Designing a nanobody against ribosomal protein bL17

The target was the bacterial large ribosomal subunit protein bL17: MRHRKAGKKLSRNASHRRALLRNLVTELLRHGRIKTTLAKAKAMQSVAEKMITLGKRGDLHARRQALSFIQSKDMVHELFDTIAARYADRHGGYTRVLKLGQRQGDAAHIAIIELVEEK

The starting nanobody, numbered sequentially along its chain: QVQLVESGGGLVQAGGSLRLSCAVSGRTFNIYQMGWFRQAPGKEREFVATIIPKVDYTLYADSVKGRFTISRDTAKNMVFLQMNSLKIEDTALYYCAVALKMARTVAELKTEYDYWGQGTQVTVSS

This is the structural model for those sequences.
Amino acid sequence: MRHRKAGKKLSRNASHRRALLRNLVTELLRHGRIKTTLAKAKAMQSVAEKMITLGKRGDLHARRQALSFIQSKDMVHELFDTIAARYADRHGGYTRVLKLGQRQGDAAHIAIIELVEEK
Amino acid sequence: QVQLVESGGGLVQAGGSLRLSCAVSGRTFNIYQMGWFRQAPGKEREFVATIIPKVDYTLYADSVKGRFTISRDTAKNMVFLQMNSLKIEDTALYYCAVALKMARTVAELKTEYDYWGQGTQVTVSS
């Protein structure tokens, strides 16, 4: 019982973390920037850049990989057809994190994560 | 190719309130930040407040926190500064500014602006 509950908790925590990262990355791609905690911004950053790298590849395997994570056909189309093209000449560094410090009344460190859109 | 026109300045007694407006026109594509600055006679221009529109984030200079509120009207490309509990030291020429590039640090939110208005005078009397 204890081992099954502990294993279920770990599975549930991993599943919740994956769903959280999916939602954050999807919202970043949809809006171009989001405000979240610094911890979440750092956790999602590598995943978001992997998605952009998949869009740059553009092949069927990359599209299926992106769809398996994002799970929104419309966002995957946007990623592959529009977003990735912005980074054709860029090798990494597709996102930027702006640390905003701690807010009054909230101990959490806050940050903005954005898609780089310079040039 | 972006034009900024401030309005709403004037003479007000200490403790009073005033609302500044800034109309933004021209090529208003991807404005990343909108801010207010002020310059008193003989002093350097100083940061007052900024807003990052898409994430609804605001930042204020310590001297105005709790008294001033920056806001915007997305539909009209306008930014506002509501100034309450005005003090004599708030007397200055107030400028609106916008940035077309992403800030990389909080310090850049206070300094890196591309287009500026002509300013509107605020005078606080005792």

All structures and binding effects described here, however reasonable they seem, were computed rather than measured.

The first step was Y32S/D56A/R104Y. In the binder's CDR1, Tyr32 lay against target Arg33 and hydrogen-bonded to Glu117. Asp56 in CDR2 grazed target Lys35, while Arg104 in CDR3 formed a salt bridge with target Glu118 and rested against the like-charged Arg96. The modelled interface deteriorated. No reliable pose emerged, and although the loss of polar contacts may have mattered, no single change could be blamed.

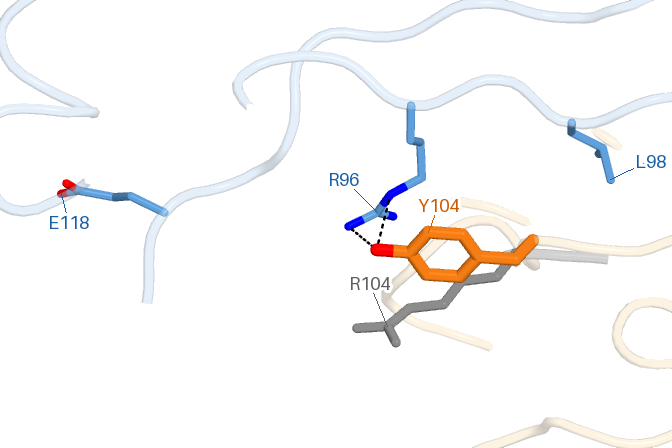
R104Y near target Arg96, Leu98 and Glu118, with the old side chain gray, the new one orange and target residues blue. Throughout, dashed lines are the polar contacts of just the one model drawn; the description keeps to bonds found in a majority of the models.

Y32F came next, removing only the hydroxyl from the binder ring that touched target Arg33 and Glu117. Predicted affinity was much higher, and this became the parent sequence. Phe32 now packed against target Leu98. Binder Asn30 reached Glu117, Ile31 made a backbone hydrogen bond to Arg33, and Ile52 met Ile112, while binder Arg104 lost both its salt bridge and its closeness to target Arg96. Giving up the hydroxyl probably let the ring settle on nonpolar surface and the loops seat more favorably.

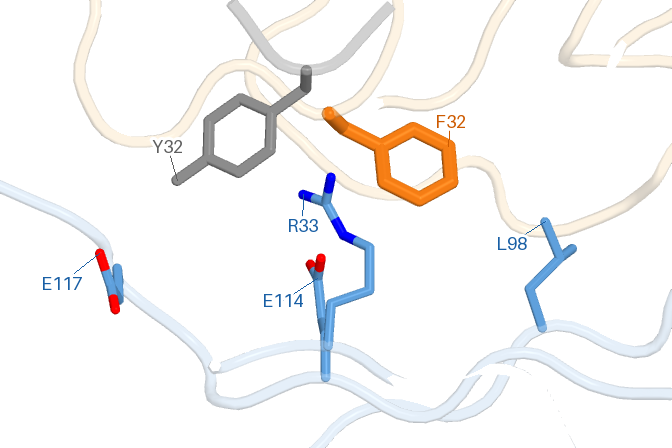
Y32F with target Arg33, Leu98, Glu114 and Glu117.

E112Q neutralized a CDR3 glutamate that had no persistent contact with the target. Predicted binding was essentially unchanged, and the parent sequence was kept. The glutamine made no lasting contact either, so charge at this position seemed to matter little.

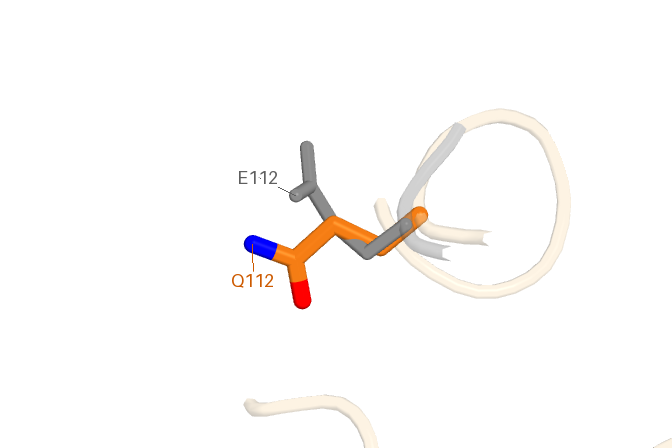
E112Q, with no target residue near enough to be drawn.

The following step combined Y57F/T105V/L109Y. Binder Tyr57 in CDR2 rested on target Leu100, and in CDR3, Thr105 brushed target Leu98 while Leu109 packed against it. The variant underperformed badly in silico. It had no dependable pose. All three changes faced the same pair of leucines and may have spoiled the fit there, but their effects could not be separated.

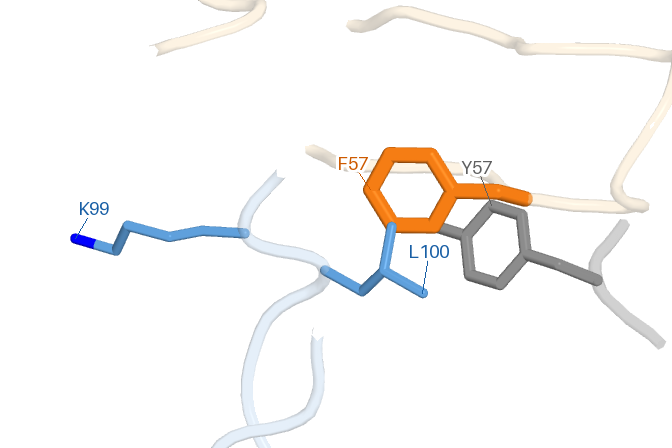
Y57F beside target Lys99 and Leu100.

Y57R replaced the binder's aromatic contact on target Leu100 with a positively charged side chain. This was predicted to destabilize the complex severely. Again no arrangement could be trusted. A flexible, charged arginine is probably a poor substitute for a flat ring lying on a leucine.

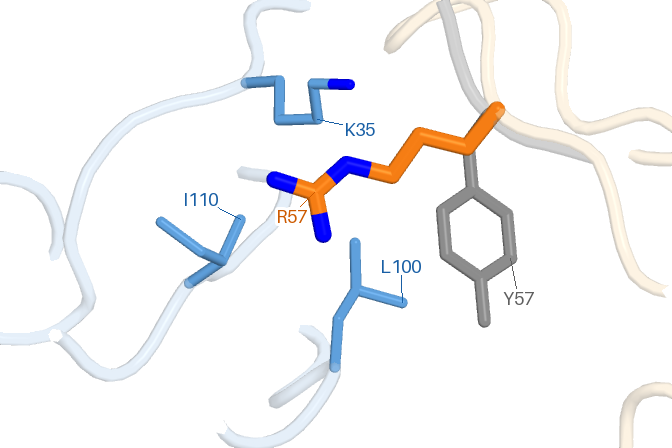
Y57R, superimposed on the parent pose, with target Lys35, Leu100 and Ile110.

With Y57W, the same tyrosine on target Leu100 became a larger aromatic residue. Predicted affinity was far lower. Trp57 still touched Leu100, and binder Phe32 gained contact with Arg33, but the Ile31 backbone bond and the Ile52 contact with that arginine disappeared, as did the contact of binder Asn30 with Glu117. Aromatic character alone was apparently not enough, and the bulkier ring may have nudged the other loops out of place.

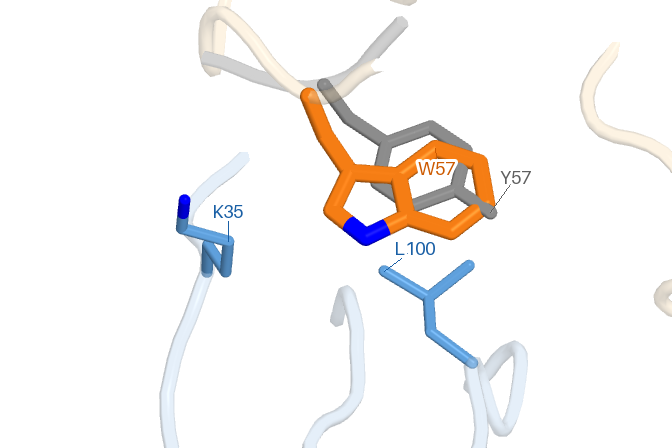
Y57W between target Lys35 and Leu100.

N30R/K54G/A103P altered all three binding loops. Binder Asn30 had leaned on target Glu117, Lys54 had lain against Arg33, and Ala103 had only skimmed Leu98. The modelled interface improved, and all three changes entered the parent sequence. Arg30 added a salt bridge to Glu117, Gly54 scarcely reached Arg33, and Pro103 packed on Leu98. Binder Phe32 also came against Arg33. Pairing opposite charges, withdrawing a lysine from an arginine and covering a leucine could each have helped, though none was tested alone.

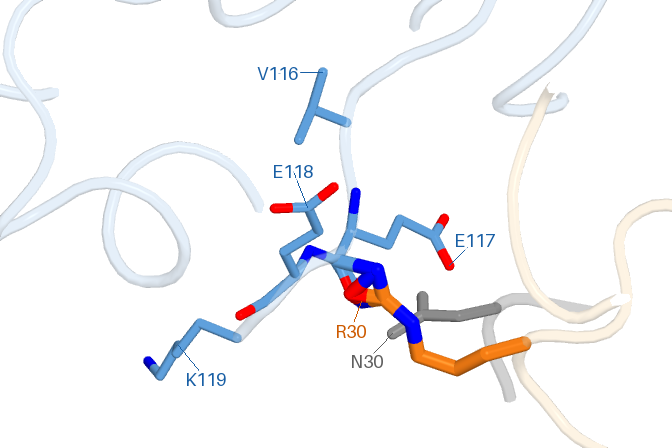
N30R with target Val116, Glu117, Glu118 and Lys119.

Then came I31L/F32L/I52Q. Binder Ile31 had little side-chain contact with target Arg33, Phe32 touched Arg33, Leu98 and Glu114, and Ile52 sat on Ile112. The combination was predicted to diminish binding sharply. Leu31 packed on target Gly32 and Arg33 with the backbone bond intact, and Gln52 hydrogen-bonded to Arg33 while staying on Ile112. However, Leu32 held no steady contact, binder Arg30 and Pro103 lost their packing, and binder Arg104 again approached target Arg96. The new contacts apparently could not offset these costs, whichever change caused them.

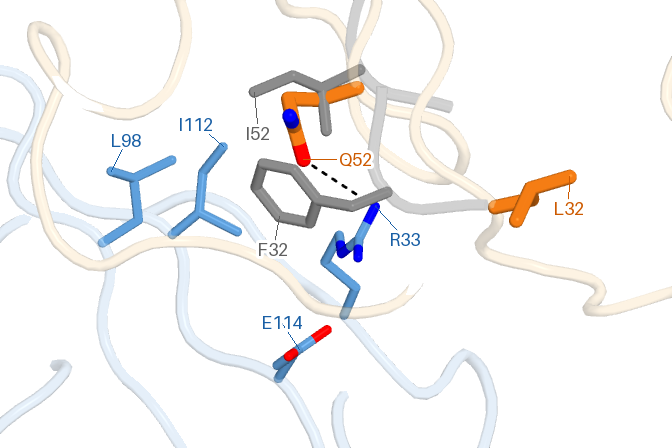
I52Q and F32L with target Arg33, Leu98, Ile112 and Glu114.

I52P changed just the CDR2 isoleucine that rested on target Ile112. The modelled interface deteriorated greatly. No credible pose was found. Proline has less nonpolar reach and restricts the backbone, so it may have both weakened this contact and distorted the loop.

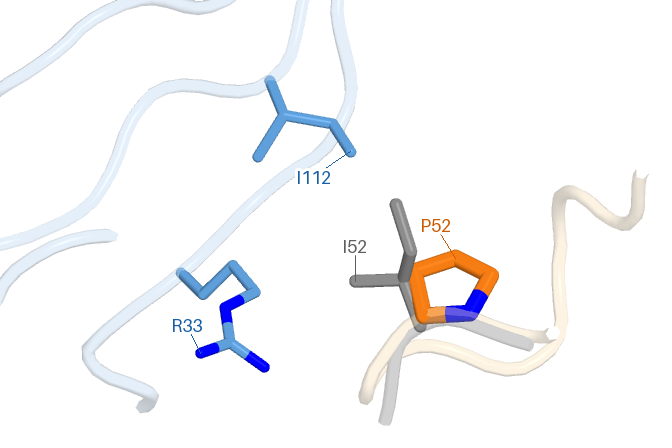
I52P, superimposed on the parent pose, with target Arg33 and Ile112.

One position along, P53V replaced a binder proline whose backbone hydrogen-bonded to target Arg33. The variant outperformed the parent sequence in silico and took its place. Val53 kept that bond, and the new contacts appeared in CDR1: Arg30 gained a salt bridge to target Glu114 and a hydrogen bond to the Leu115 backbone, although it also drew near the positive Arg33. Releasing the proline's constraint may have let the neighboring loops adjust, an indirect benefit.

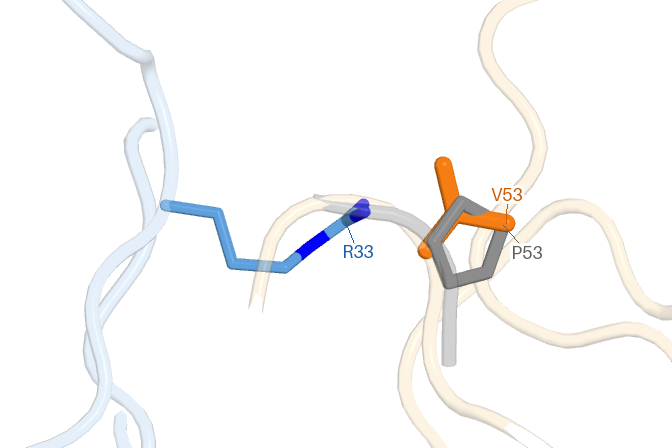
P53V next to target Arg33.

M102P changed a CDR3 methionine that spanned target Arg96, Val97, Leu98, Ile112 and Glu114. Predicted affinity was lower. Pro102 retained the other contacts but no longer reached Val97 or Ile112. A long, flexible nonpolar side chain probably covers these strands better than a compact ring can.

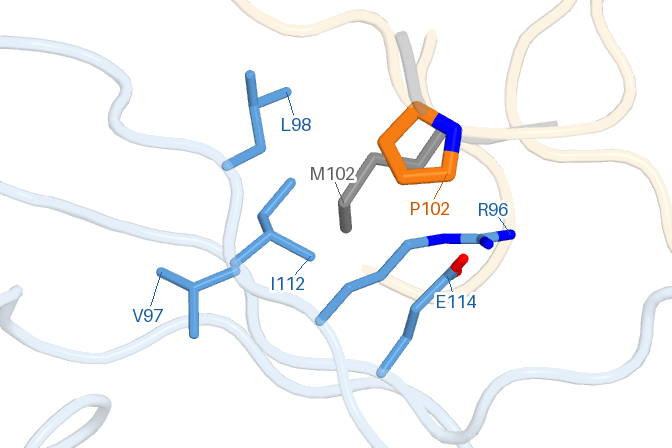
M102P with target Arg96, Val97, Leu98, Ile112 and Glu114.

F32L was then made alone, at a point when binder Phe32 lay against target Arg33. It was predicted to destabilize the complex strongly. Leu32 still touched Arg33, but binder Arg30 lost its Glu114 salt bridge, its bond to the Leu115 backbone and its packing on Glu117. The flat ring may support the shape of CDR1 in a way that leucine cannot, despite their shared nonpolar character.

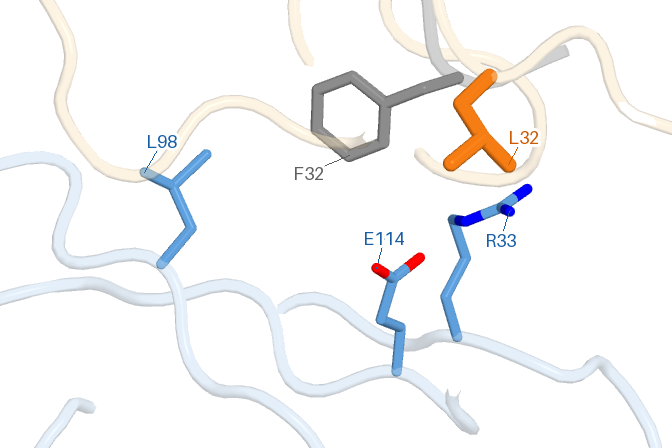
F32L with target Arg33, Leu98 and Glu114.

Y57R was tried in the updated parent sequence, where binder Tyr57 still rested on target Leu100. Once more, predicted affinity was much lower. The binder shifted on the target, Arg57 found no steady partner, and binder Val106 also left Leu100. This supported the inference that the tyrosine helps anchor that side of the interface.

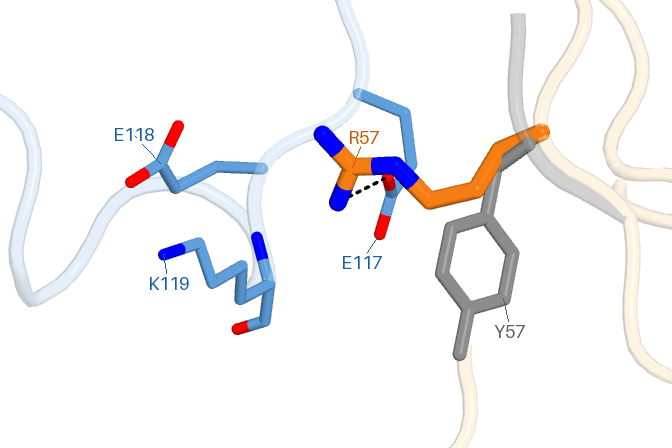
Y57R, with the parent binder superimposed on the variant's pose, and target Glu117, Glu118 and Lys119.

V55W enlarged a CDR2 valine nestled among target Arg33, Ile34, Lys35 and Ile112. The variant fell far short of the parent sequence in silico. Trp55 touched the same residues, binder Phe32 reached Ile112, and binder Met102 gained a backbone bond to Arg96. In CDR1, however, Arg30 lost its links to target Glu114 and Leu115, and Ile31 lost its backbone bond to Arg33. The extra bulk probably levered that loop out of position.

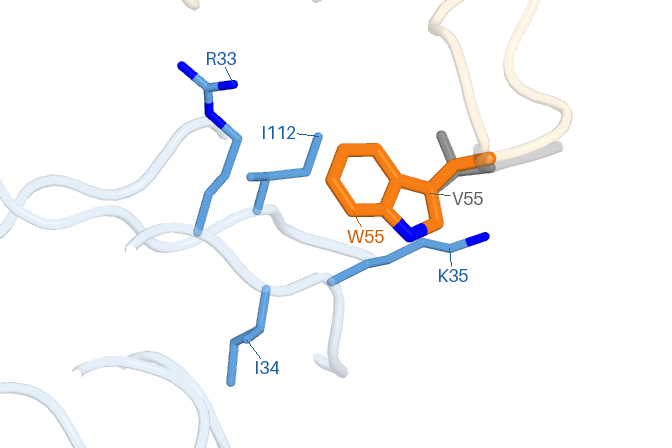
V55W, with the parent binder superimposed on the variant's pose, and target Arg33, Ile34, Lys35 and Ile112.

I52N put a small polar side chain in place of the binder isoleucine on target Ile112. The change was predicted to diminish binding greatly. Asn52 stayed against Ile112, but binder Arg30 moved away from Arg33 and lost its bonds to Glu114 and the Leu115 backbone. An amide is probably a poor partner for this nonpolar spot, which fits the results with proline and, less directly, glutamine.

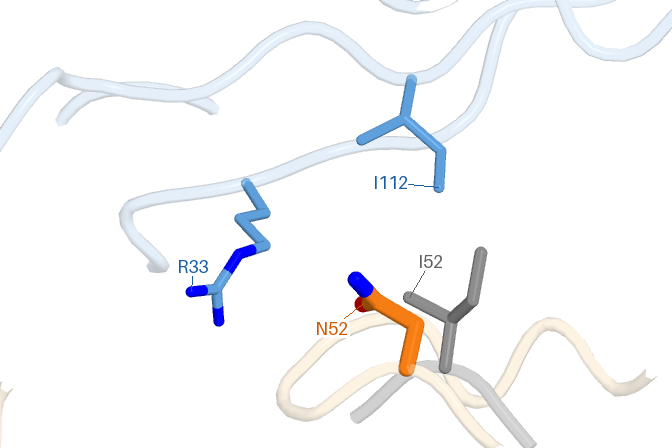
I52N with target Arg33 and Ile112.

The best design overall carried N30R/Y32F/P53V/K54G/A103P. It far outperformed the starting nanobody in silico, and its interface was modelled with confidence.

Its sequence was: QVQLVESGGGLVQAGGSLRLSCAVSGRTFRIFQMGWFRQAPGKEREFVATIIVGVDYTLYADSVKGRFTISRDTAKNMVFLQMNSLKIEDTALYYCAVALKMPRTVAELKTEYDYWGQGTQVTVSS

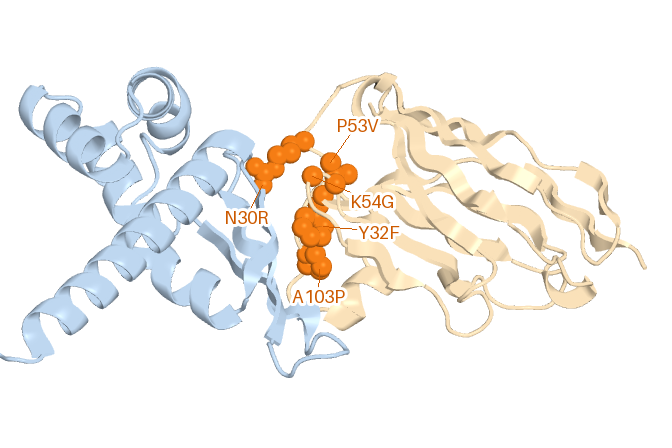
The whole final complex, with the target pale blue, the binder pale orange and the side chains that differ from the start as orange spheres.

The predictions favored a binder that covered the target's nonpolar strand residues with closely fitted side chains. Target Ile112 was best matched by isoleucine at binder position 52 and a small valine at 55, with the long Met102 reaching across from Arg96 to Glu114. Target Leu100 was covered by binder Tyr57 and Val106, and Leu98 by binder Met102, Pro103 and Leu109. At binder position 32, phenylalanine was preferred to both tyrosine and leucine.

Around this core, the favored design used the backbones of binder Ile31, Val53 and Asp56 to hydrogen-bond to target Arg33 and Lys35, and binder Arg30 to engage Glu114, Glu117 and the Leu115 backbone. Valine was preferred to proline at 53, whereas Arg30, Gly54 and Pro103 were supported only as a group. The predictions argued against tryptophan at 55 or 57, arginine at 57, asparagine at 52 and proline at 52 or 102. Several of these kept their local contact while CDR1 lost its own, so each change was best judged across the whole interface.